# Nanobody variants against ADP-ribosyl-(dinitrogen reductase) hydrolase

The target is ADP-ribosyl-(dinitrogen reductase) hydrolase from Gammaproteobacteria.

Target sequence: MLEITDKIREKLKNKHNVSENMVREAFANRQGCFLKDQREKHGTIPPTHWFVSETDNGIKLKVCFIHLDGVFYIKTAYRANLSEQRIYEKYGS

Starting nanobody, numbered sequentially: QVQLQESGGGLVQAGGSLRLSCAASGSSIIDYIPGWYRQAPGKQRELVAVIFRRATRYADSVKGRFTISRDNAKNTVYLQMDSLRPEDTAVYYCNAVDFEDDDLVYWGQGTQVTVSS

Predicted structure:
């Protein structure tokens, strides 16, 4: 189950040109695992995880989220750069 | 930007209870991860409790005695403190970490809690 707040939905649309449907497609099409973001600033919340997947139209999307009790709280999503794609291919596949 | 204002501190006898409030303005608290911290004289500021959606986390020293909660309609975060001990004496601060950018952290000015024996 995905949660995308109004604030996040607006940022994804306006800053990254990413729709909620693109995020849902990226989750549905995911073939690799979730990777943990090692840059914890406040170690008291669930850590951020991320993955790279493709939308139905072939856009490689990086999705960052917090997972808690079966809910994926979306922090951001944007088109993955080549470095992020290579990292995910190496460690997430 | 969110602004935070604590209230509810004061003097209370050991074994007593106190409820702190942290009123948020300027932004909805739902876009943040709120927490309570405390600092006793001569000590470093320490985490007391944090809440994210339905999940809560507490310092071991307060588990079972303190409860963090939120009321999104009132844009307010609470810390219910029960079975208070003299070592709970401190200035209590609420904060709010921006969910999108956890480098953005906003703090209240603090409220004094003093527990007498």
């Amino acid at each position: 189950m995905l949660e995308i707040t109004d604030k996040i939905r607006e940022k994804l649309k306006n800053k990254h040109n990413v729709s909620e449907n693109m995020v849902r497609e990226a989750f549905a099409n995911r073939q690799g695992c979730f990777l943990k973001d090692q840059r914890e600033k406040h170690g008291t919340i669930p850590p951020t995880h991320w993955f790279v997947s493709e939308t139905d139209n072939g856009i490689k999307l990086k999705v960052c989220f917090i997972h808690l009790d079966g809910v994926f709280y979306i922090k951001t999503a944007y088109r993955a750069n080549l470095s992020e794609q290579r990292i995910y291919e190496k460690y997430g596949s | 930007q969110v602004q935070l204002q604590e209230s509810g501190g004061g003097l209370v006898q050991a074994g007593g209870s106190l409820r702190l409030s942290c009123a948020a303005s300027g932004s909805s608290i739902i876009d943040y991860i709120p927490g309570w911290y405390r600092q006793a004289p001569g000590k470093q500021r320490e985490l007391v409790a944090v809440i994210f959606r339905r999940a809560t986390r507490y310092a071991d020293s307060v588990k079972g005695r303190f409860t963090i909660s939120r009321d999104n309609a009132k844009n307010t975060v609470y810390l219910q403190m029960d079975s208070l001990r003299p070592e709970d004496t401190a200035v209590y601060y609420c904060n709010a970490v921006d969910f999108e950018d956890d480098d953005l952290v906003y703090w209240g000015q603090g409220t004094q809690v003093t527990v007498s024996s």

All structures and binding outcomes here are computed, and none has experimental support.

## R53Y and F99L

The starting nanobody is the first template, meaning the best design so far. Its R53, in CDR2, forms a salt bridge with target E3 and rests against Y73. F99, in CDR3, lies against target I8, I66, Y73, I74 and K75. When it comes to R53Y with F99L, predicted binding gets worse. The variant has no reliable placement. Leucine may underfill the site, though either substitution could be responsible.

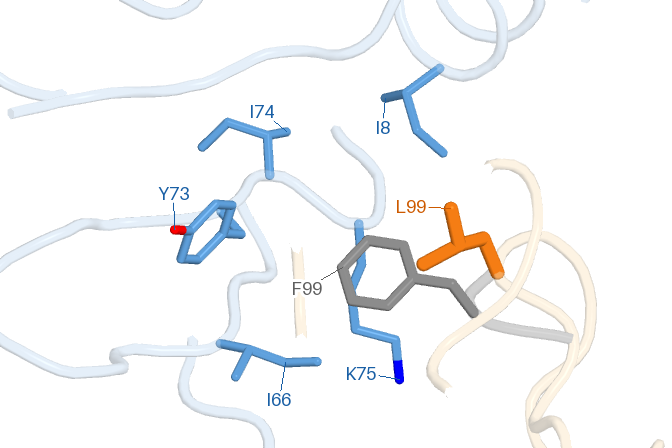
F99L beside target I8, I66, Y73, I74 and K75, with the old side chain gray, the new one orange and target residues blue. In every panel, a dashed line is a polar contact in that particular model; a bond that most other predictions lack is treated as absent in the text.

## I33G and F52Y

I33, in CDR1, contacts target I45, while F52 meets target I66, L68 and Y73. Computed against the template, I33G with F52Y is negative for binding. No dependable pose emerges. Removing one hydrophobic side chain and making another more polar may suit this nonpolar surface poorly.

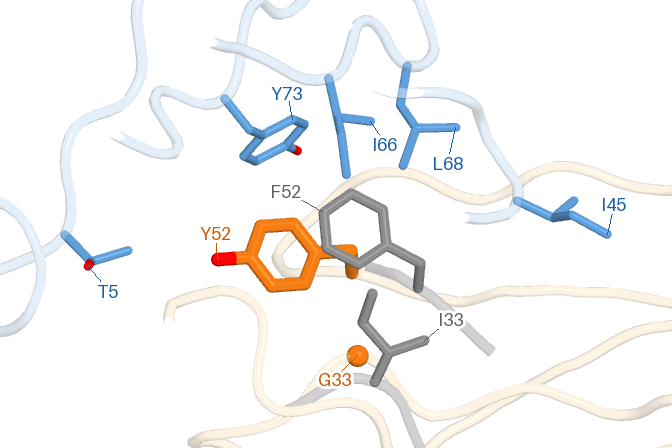
F52Y and I33G with target T5, I45, I66, L68 and Y73.

## R53G and A55K

R53 engages target E3 and Y73, and A55 sits against target L68. After R53G and A55K, the binder is predicted to bind far more loosely. Its position is uncertain. Glycine gives up the arginine's contacts, and lysine may be too long for the alanine's place.

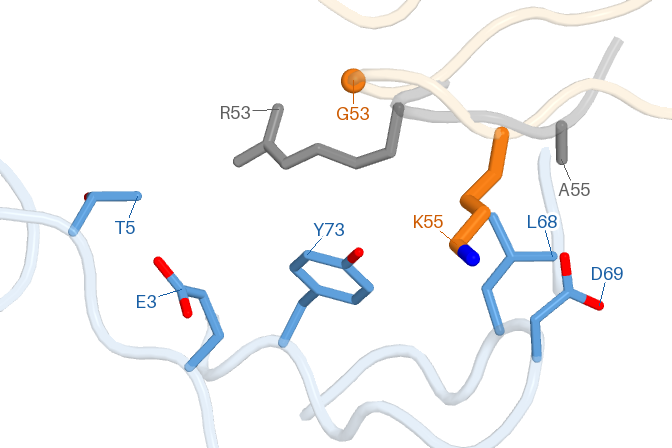
A55K and R53G with target E3, T5, L68, D69 and Y73.

## V97L and D98I

In CDR3, V97 has no consistent target contact, while D98 pairs with target K7. With V97L and D98I, predicted affinity falls. The binding mode is unresolved, but isoleucine cannot form the salt bridge, which may contribute.

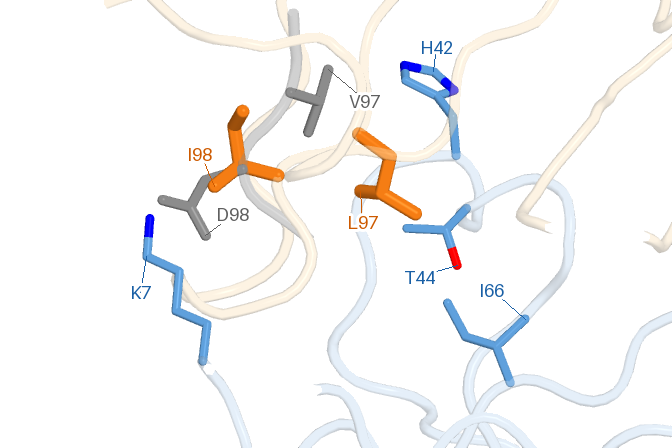
V97L and D98I with target K7, H42, T44 and I66.

## D31S and F52W

D31 grazes target K7, and F52 lies against target I66, L68 and Y73. Bearing D31S and F52W, the binder is predicted to bind less strongly. It finds no convincing pose. An oversized ring and a lost negative charge are both possible causes.

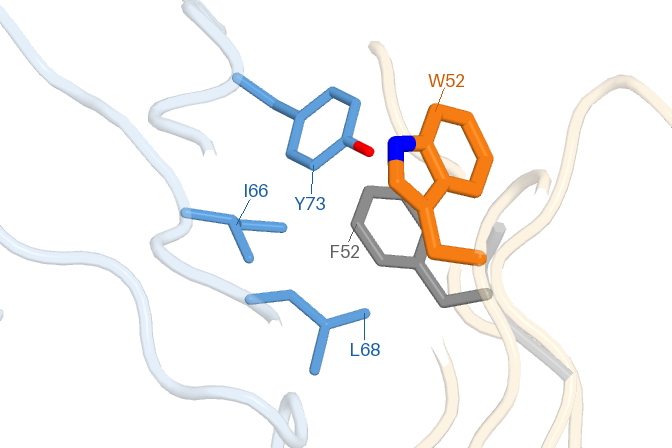
F52W with target I66, L68 and Y73.

## T56A and R57S

Neither T56 nor R57, both in CDR2, holds a steady target contact. The T56A/R57S variant is expected to show stronger binding than the template, and replaces it.

Both new residues brush target L68, and A56 also brushes D69. Binder I33 gains target I66, and binder L47 and V50 gain target I45, while R53 loses its salt bridge. The smaller side chains may let the nanobody settle closer to this hydrophobic surface.

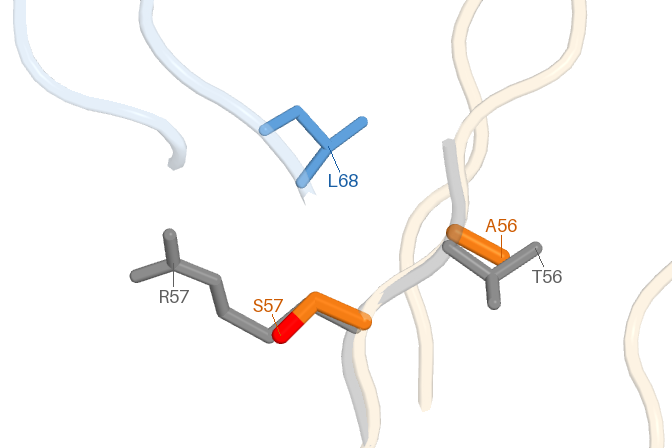
R57S and T56A near target L68, with the old binder laid onto the new pose.

## R54Y and A56V

In the new template, R54 contacts target M1, pairs with E3 and makes a backbone hydrogen bond to Y73. A56 skims target L68 and D69. When it comes to R54Y with A56V, predicted binding stays about level, and the template is unchanged. Y54 hydrogen bonds to target E3 and meets V71, perhaps offsetting the lost contacts. V56 remains peripheral.

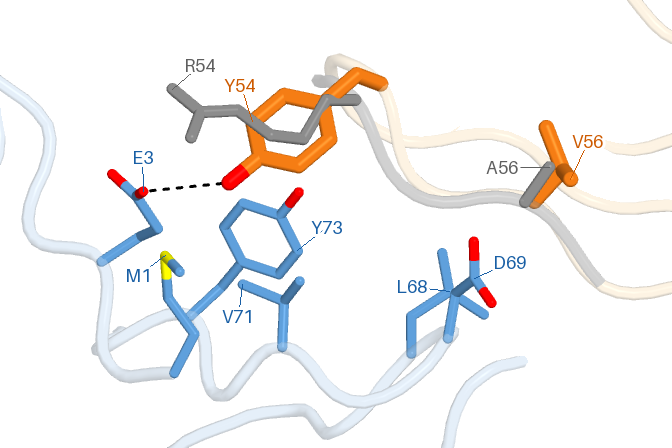
R54Y and A56V with target M1, E3, L68, D69, V71 and Y73.

## A55S

A55 rests against target L68 and Y73. Computed against the template, A55S is positive for binding and is carried forward.

Serine keeps both contacts and adds hydrogen bonds to target Y73 and the L68 backbone. Its hydroxyl probably secures the loop while adding little bulk. Elsewhere, binder D102 gains contact with target E40, and V50 eases away from target I45.

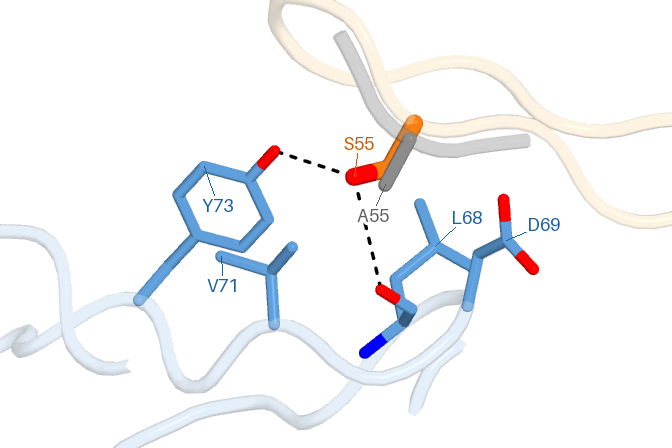
A55S with target L68, D69, V71 and Y73.

## F52S and R54S

F52 now lies against target Y73 and hydrogen bonds to it through the backbone, while R54 only grazes that residue. After F52S and R54S, the binder is expected to bind far more loosely. No trustworthy pose results. Losing the aromatic ring is a plausible cause, although F52S is not tested alone.

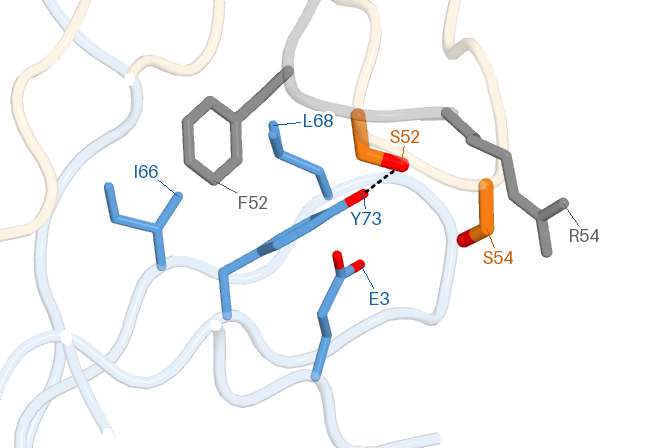
F52S and R54S with target E3, I66, L68 and Y73.

## S55I and D102K

S55 hydrogen bonds to target Y73 and the L68 backbone. D102, in CDR3, pairs with target K75, hydrogen bonds to T48 and contacts T44 and the like-charged E40. With S55I and D102K, predicted affinity falls sharply. The complex is poorly defined. Isoleucine lacks the hydroxyl, and lysine could repel target K75.

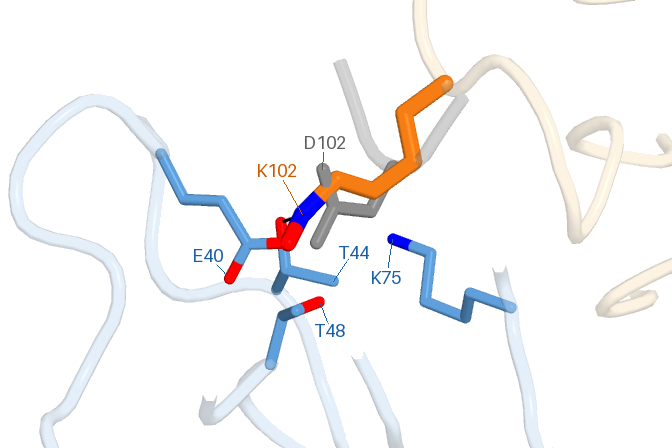
D102K with target E40, T44, T48 and K75.

## V50A

V50 lightly touches target I45, P46 and L68. Bearing V50A, the binder is predicted to bind less strongly. Alanine does contact target I45, but binder E100 loses its salt bridge to target K11, and D102 leaves target E40. The local contacts do not explain the decline.

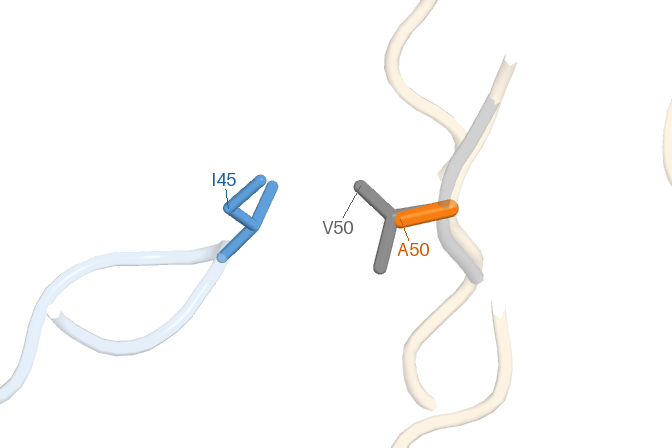
V50A near target I45, with the old binder laid onto the new pose.

## S55D

S55 is hydrogen bonded to target Y73 and the L68 backbone. The S55D variant is expected to show weaker binding than the template. Aspartate keeps the Y73 bond and reaches target V71, but loses the backbone bond and sits near the acidic target D69, where repulsion is likely. Binder E100 also trades its salt bridge with target K11 for contact with K7.

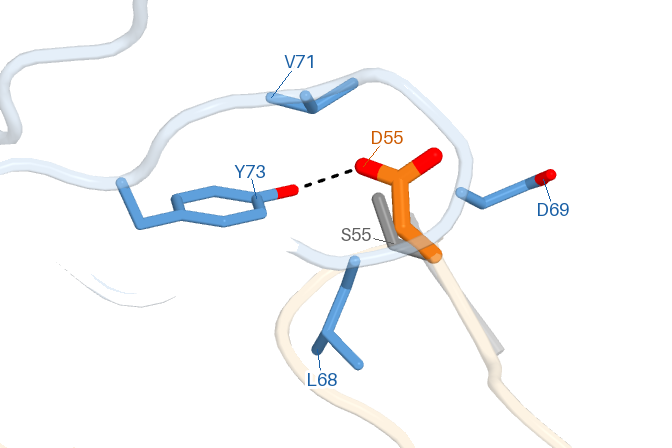
S55D with target L68, D69, V71 and Y73.

## S55V

Valine replaces the same serine, which touches and bonds to target L68 and Y73. When it comes to S55V, predicted binding gets worse. V55 retains only the L68 contact, and the pose shifts. Binder F52 and D31 gain contacts while I33 and L47 lose some. Nonpolar bulk apparently cannot stand in for the hydroxyl.

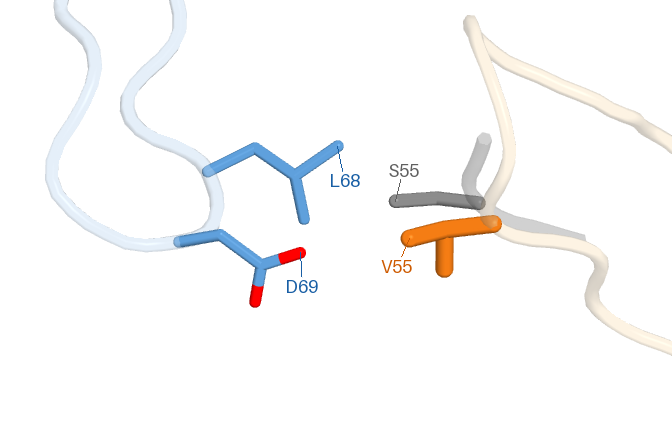
S55V near target L68 and D69, with the old binder laid onto the new pose.

## V50T and S57F

V50 skims target I45, P46 and L68, and S57 skims L68. Computed against the template, V50T with S57F is roughly flat for binding and is not kept.

T50 hydrogen bonds to the target I45 backbone, and F57 covers target I45, P46 and L68. Binder R53 regains its salt bridge, but I33 loses target I66 and F52 loses its backbone bond. The gains and losses may cancel.

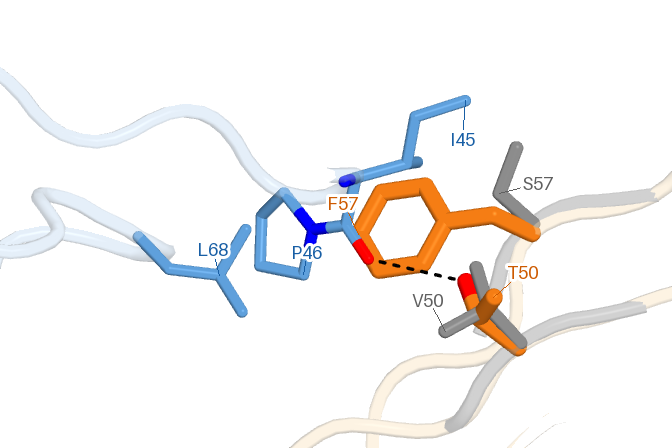
S57F and V50T with target I45, P46 and L68, the old binder laid onto the new pose.

## S57M and F99Y

S57 brushes target L68, and F99 sits among target I8, I66, Y73, I74 and K75. After S57M and F99Y, the binder is predicted to bind much as before, so the template stays.

M57 rests against target L68. Y99 keeps most of the ring's contacts and hydrogen bonds to the backbone of target Y73 and I74, suggesting that the site accepts either aromatic. Losing the salt bridge from binder E100 to target K11 may offset any gain.

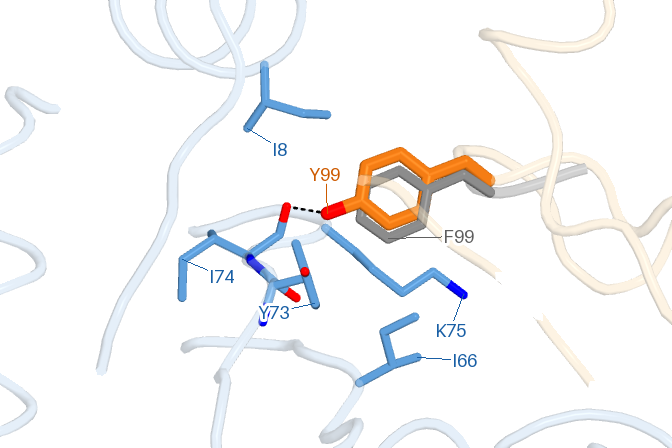
F99Y with target I8, I66, Y73, I74 and K75.

## S55T and D103Y

S55 bonds to target L68 and Y73, while D103 grazes target E40 and K41. With S55T and D103Y, predicted affinity stays about where it was, and neither is kept.

T55 preserves the Y73 hydrogen bond and adds contact with target D69 and V71, but loses the L68 backbone bond. Y103 meets target R39, and binder E100 again loses its salt bridge to target K11. The hydroxyl may explain why threonine seems tolerated where valine is not.

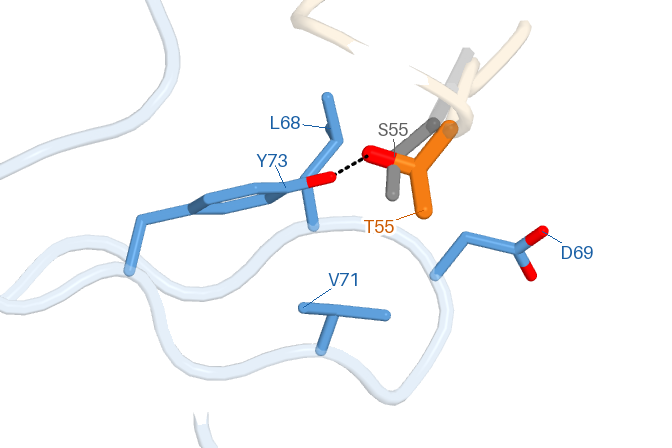
S55T with target L68, D69, V71 and Y73.

## R53L and R54K

R53 now contacts target T5 and Y73 without a salt bridge, and R54 grazes Y73. Bearing R53L and R54K, the binder is predicted to bind more strongly and becomes the template.

L53 lies against target Y73, K54 brushes target E3 and Y73, and F52 loses its backbone bond. Leucine may suit the aromatic ring better than an unpaired arginine does, but the contacts offer no clear explanation.

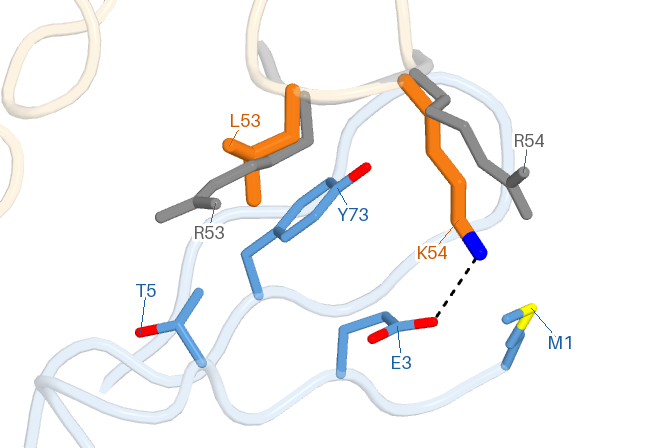
R53L and R54K with target M1, E3, T5 and Y73.

## D102S and V105N

D102 pairs with target K75 and hydrogen bonds to T44 and T48, but lies close to the acidic E40. V105 contacts target H42. The D102S/V105N variant is expected to show stronger binding than the template, and both substitutions are kept.

S102 hydrogen bonds to target E40, N105 has no consistent contact, and binder V97 leaves target T44. Relief of charge repulsion may outweigh the lost salt bridge, though neither substitution is isolated.

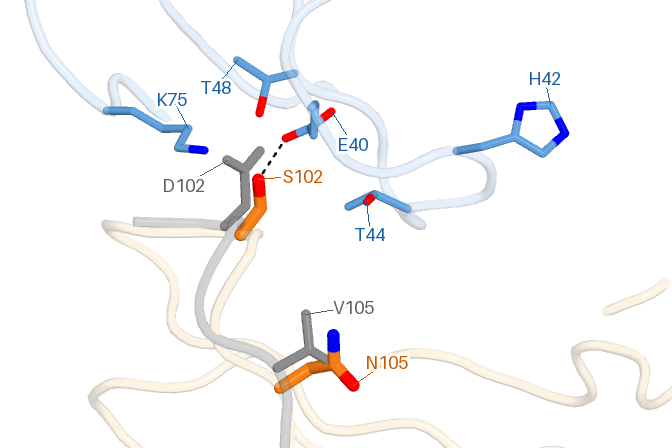
D102S and V105N with target E40, H42, T44, T48 and K75.

## The resulting design and the target's preferences

The best design carries R53L, R54K, A55S, T56A, R57S, D102S and V105N. It is predicted to bind far better than the start, with moderate confidence in the modelled interface.

Final sequence: QVQLQESGGGLVQAGGSLRLSCAASGSSIIDYIPGWYRQAPGKQRELVAVIFLKSASYADSVKGRFTISRDNAKNTVYLQMDSLRPEDTAVYYCNAVDFEDSDLNYWGQGTQVTVSS

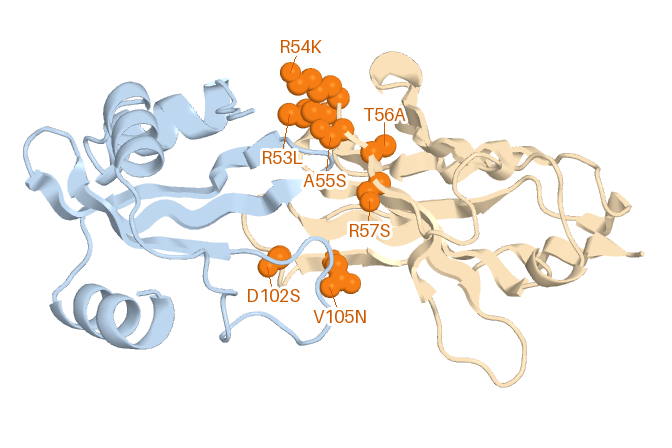
The final complex, with the target pale blue, the binder pale orange and side chains that differ from the start as orange spheres.

The predictions favor hydrophobic cover around target Y73. Binder F52 and L53 lie against it, and an aromatic residue at binder position 99 also reaches target I8, I66, I74 and K75. Binder I33 and framework L47 cover target P46 and I45, and valine fares better than alanine at binder position 50.

The clearest preference is for a small, uncharged hydroxyl side chain at binder position 55, where serine bonds to target Y73 and the L68 backbone. Small residues at 56 and 57 are favored as a pair, although larger ones can be tolerated. At the edges, acidic binder residues complement target lysines, with D31 pairing with K7 and E100 with K7 and K11. Neutral S102 appears to suit target E40.

The predictions argue against charge or purely nonpolar bulk at binder position 55. They also discourage replacing F52, removing the ring at 99 or placing lysine at 102, although that evidence comes only from paired substitutions.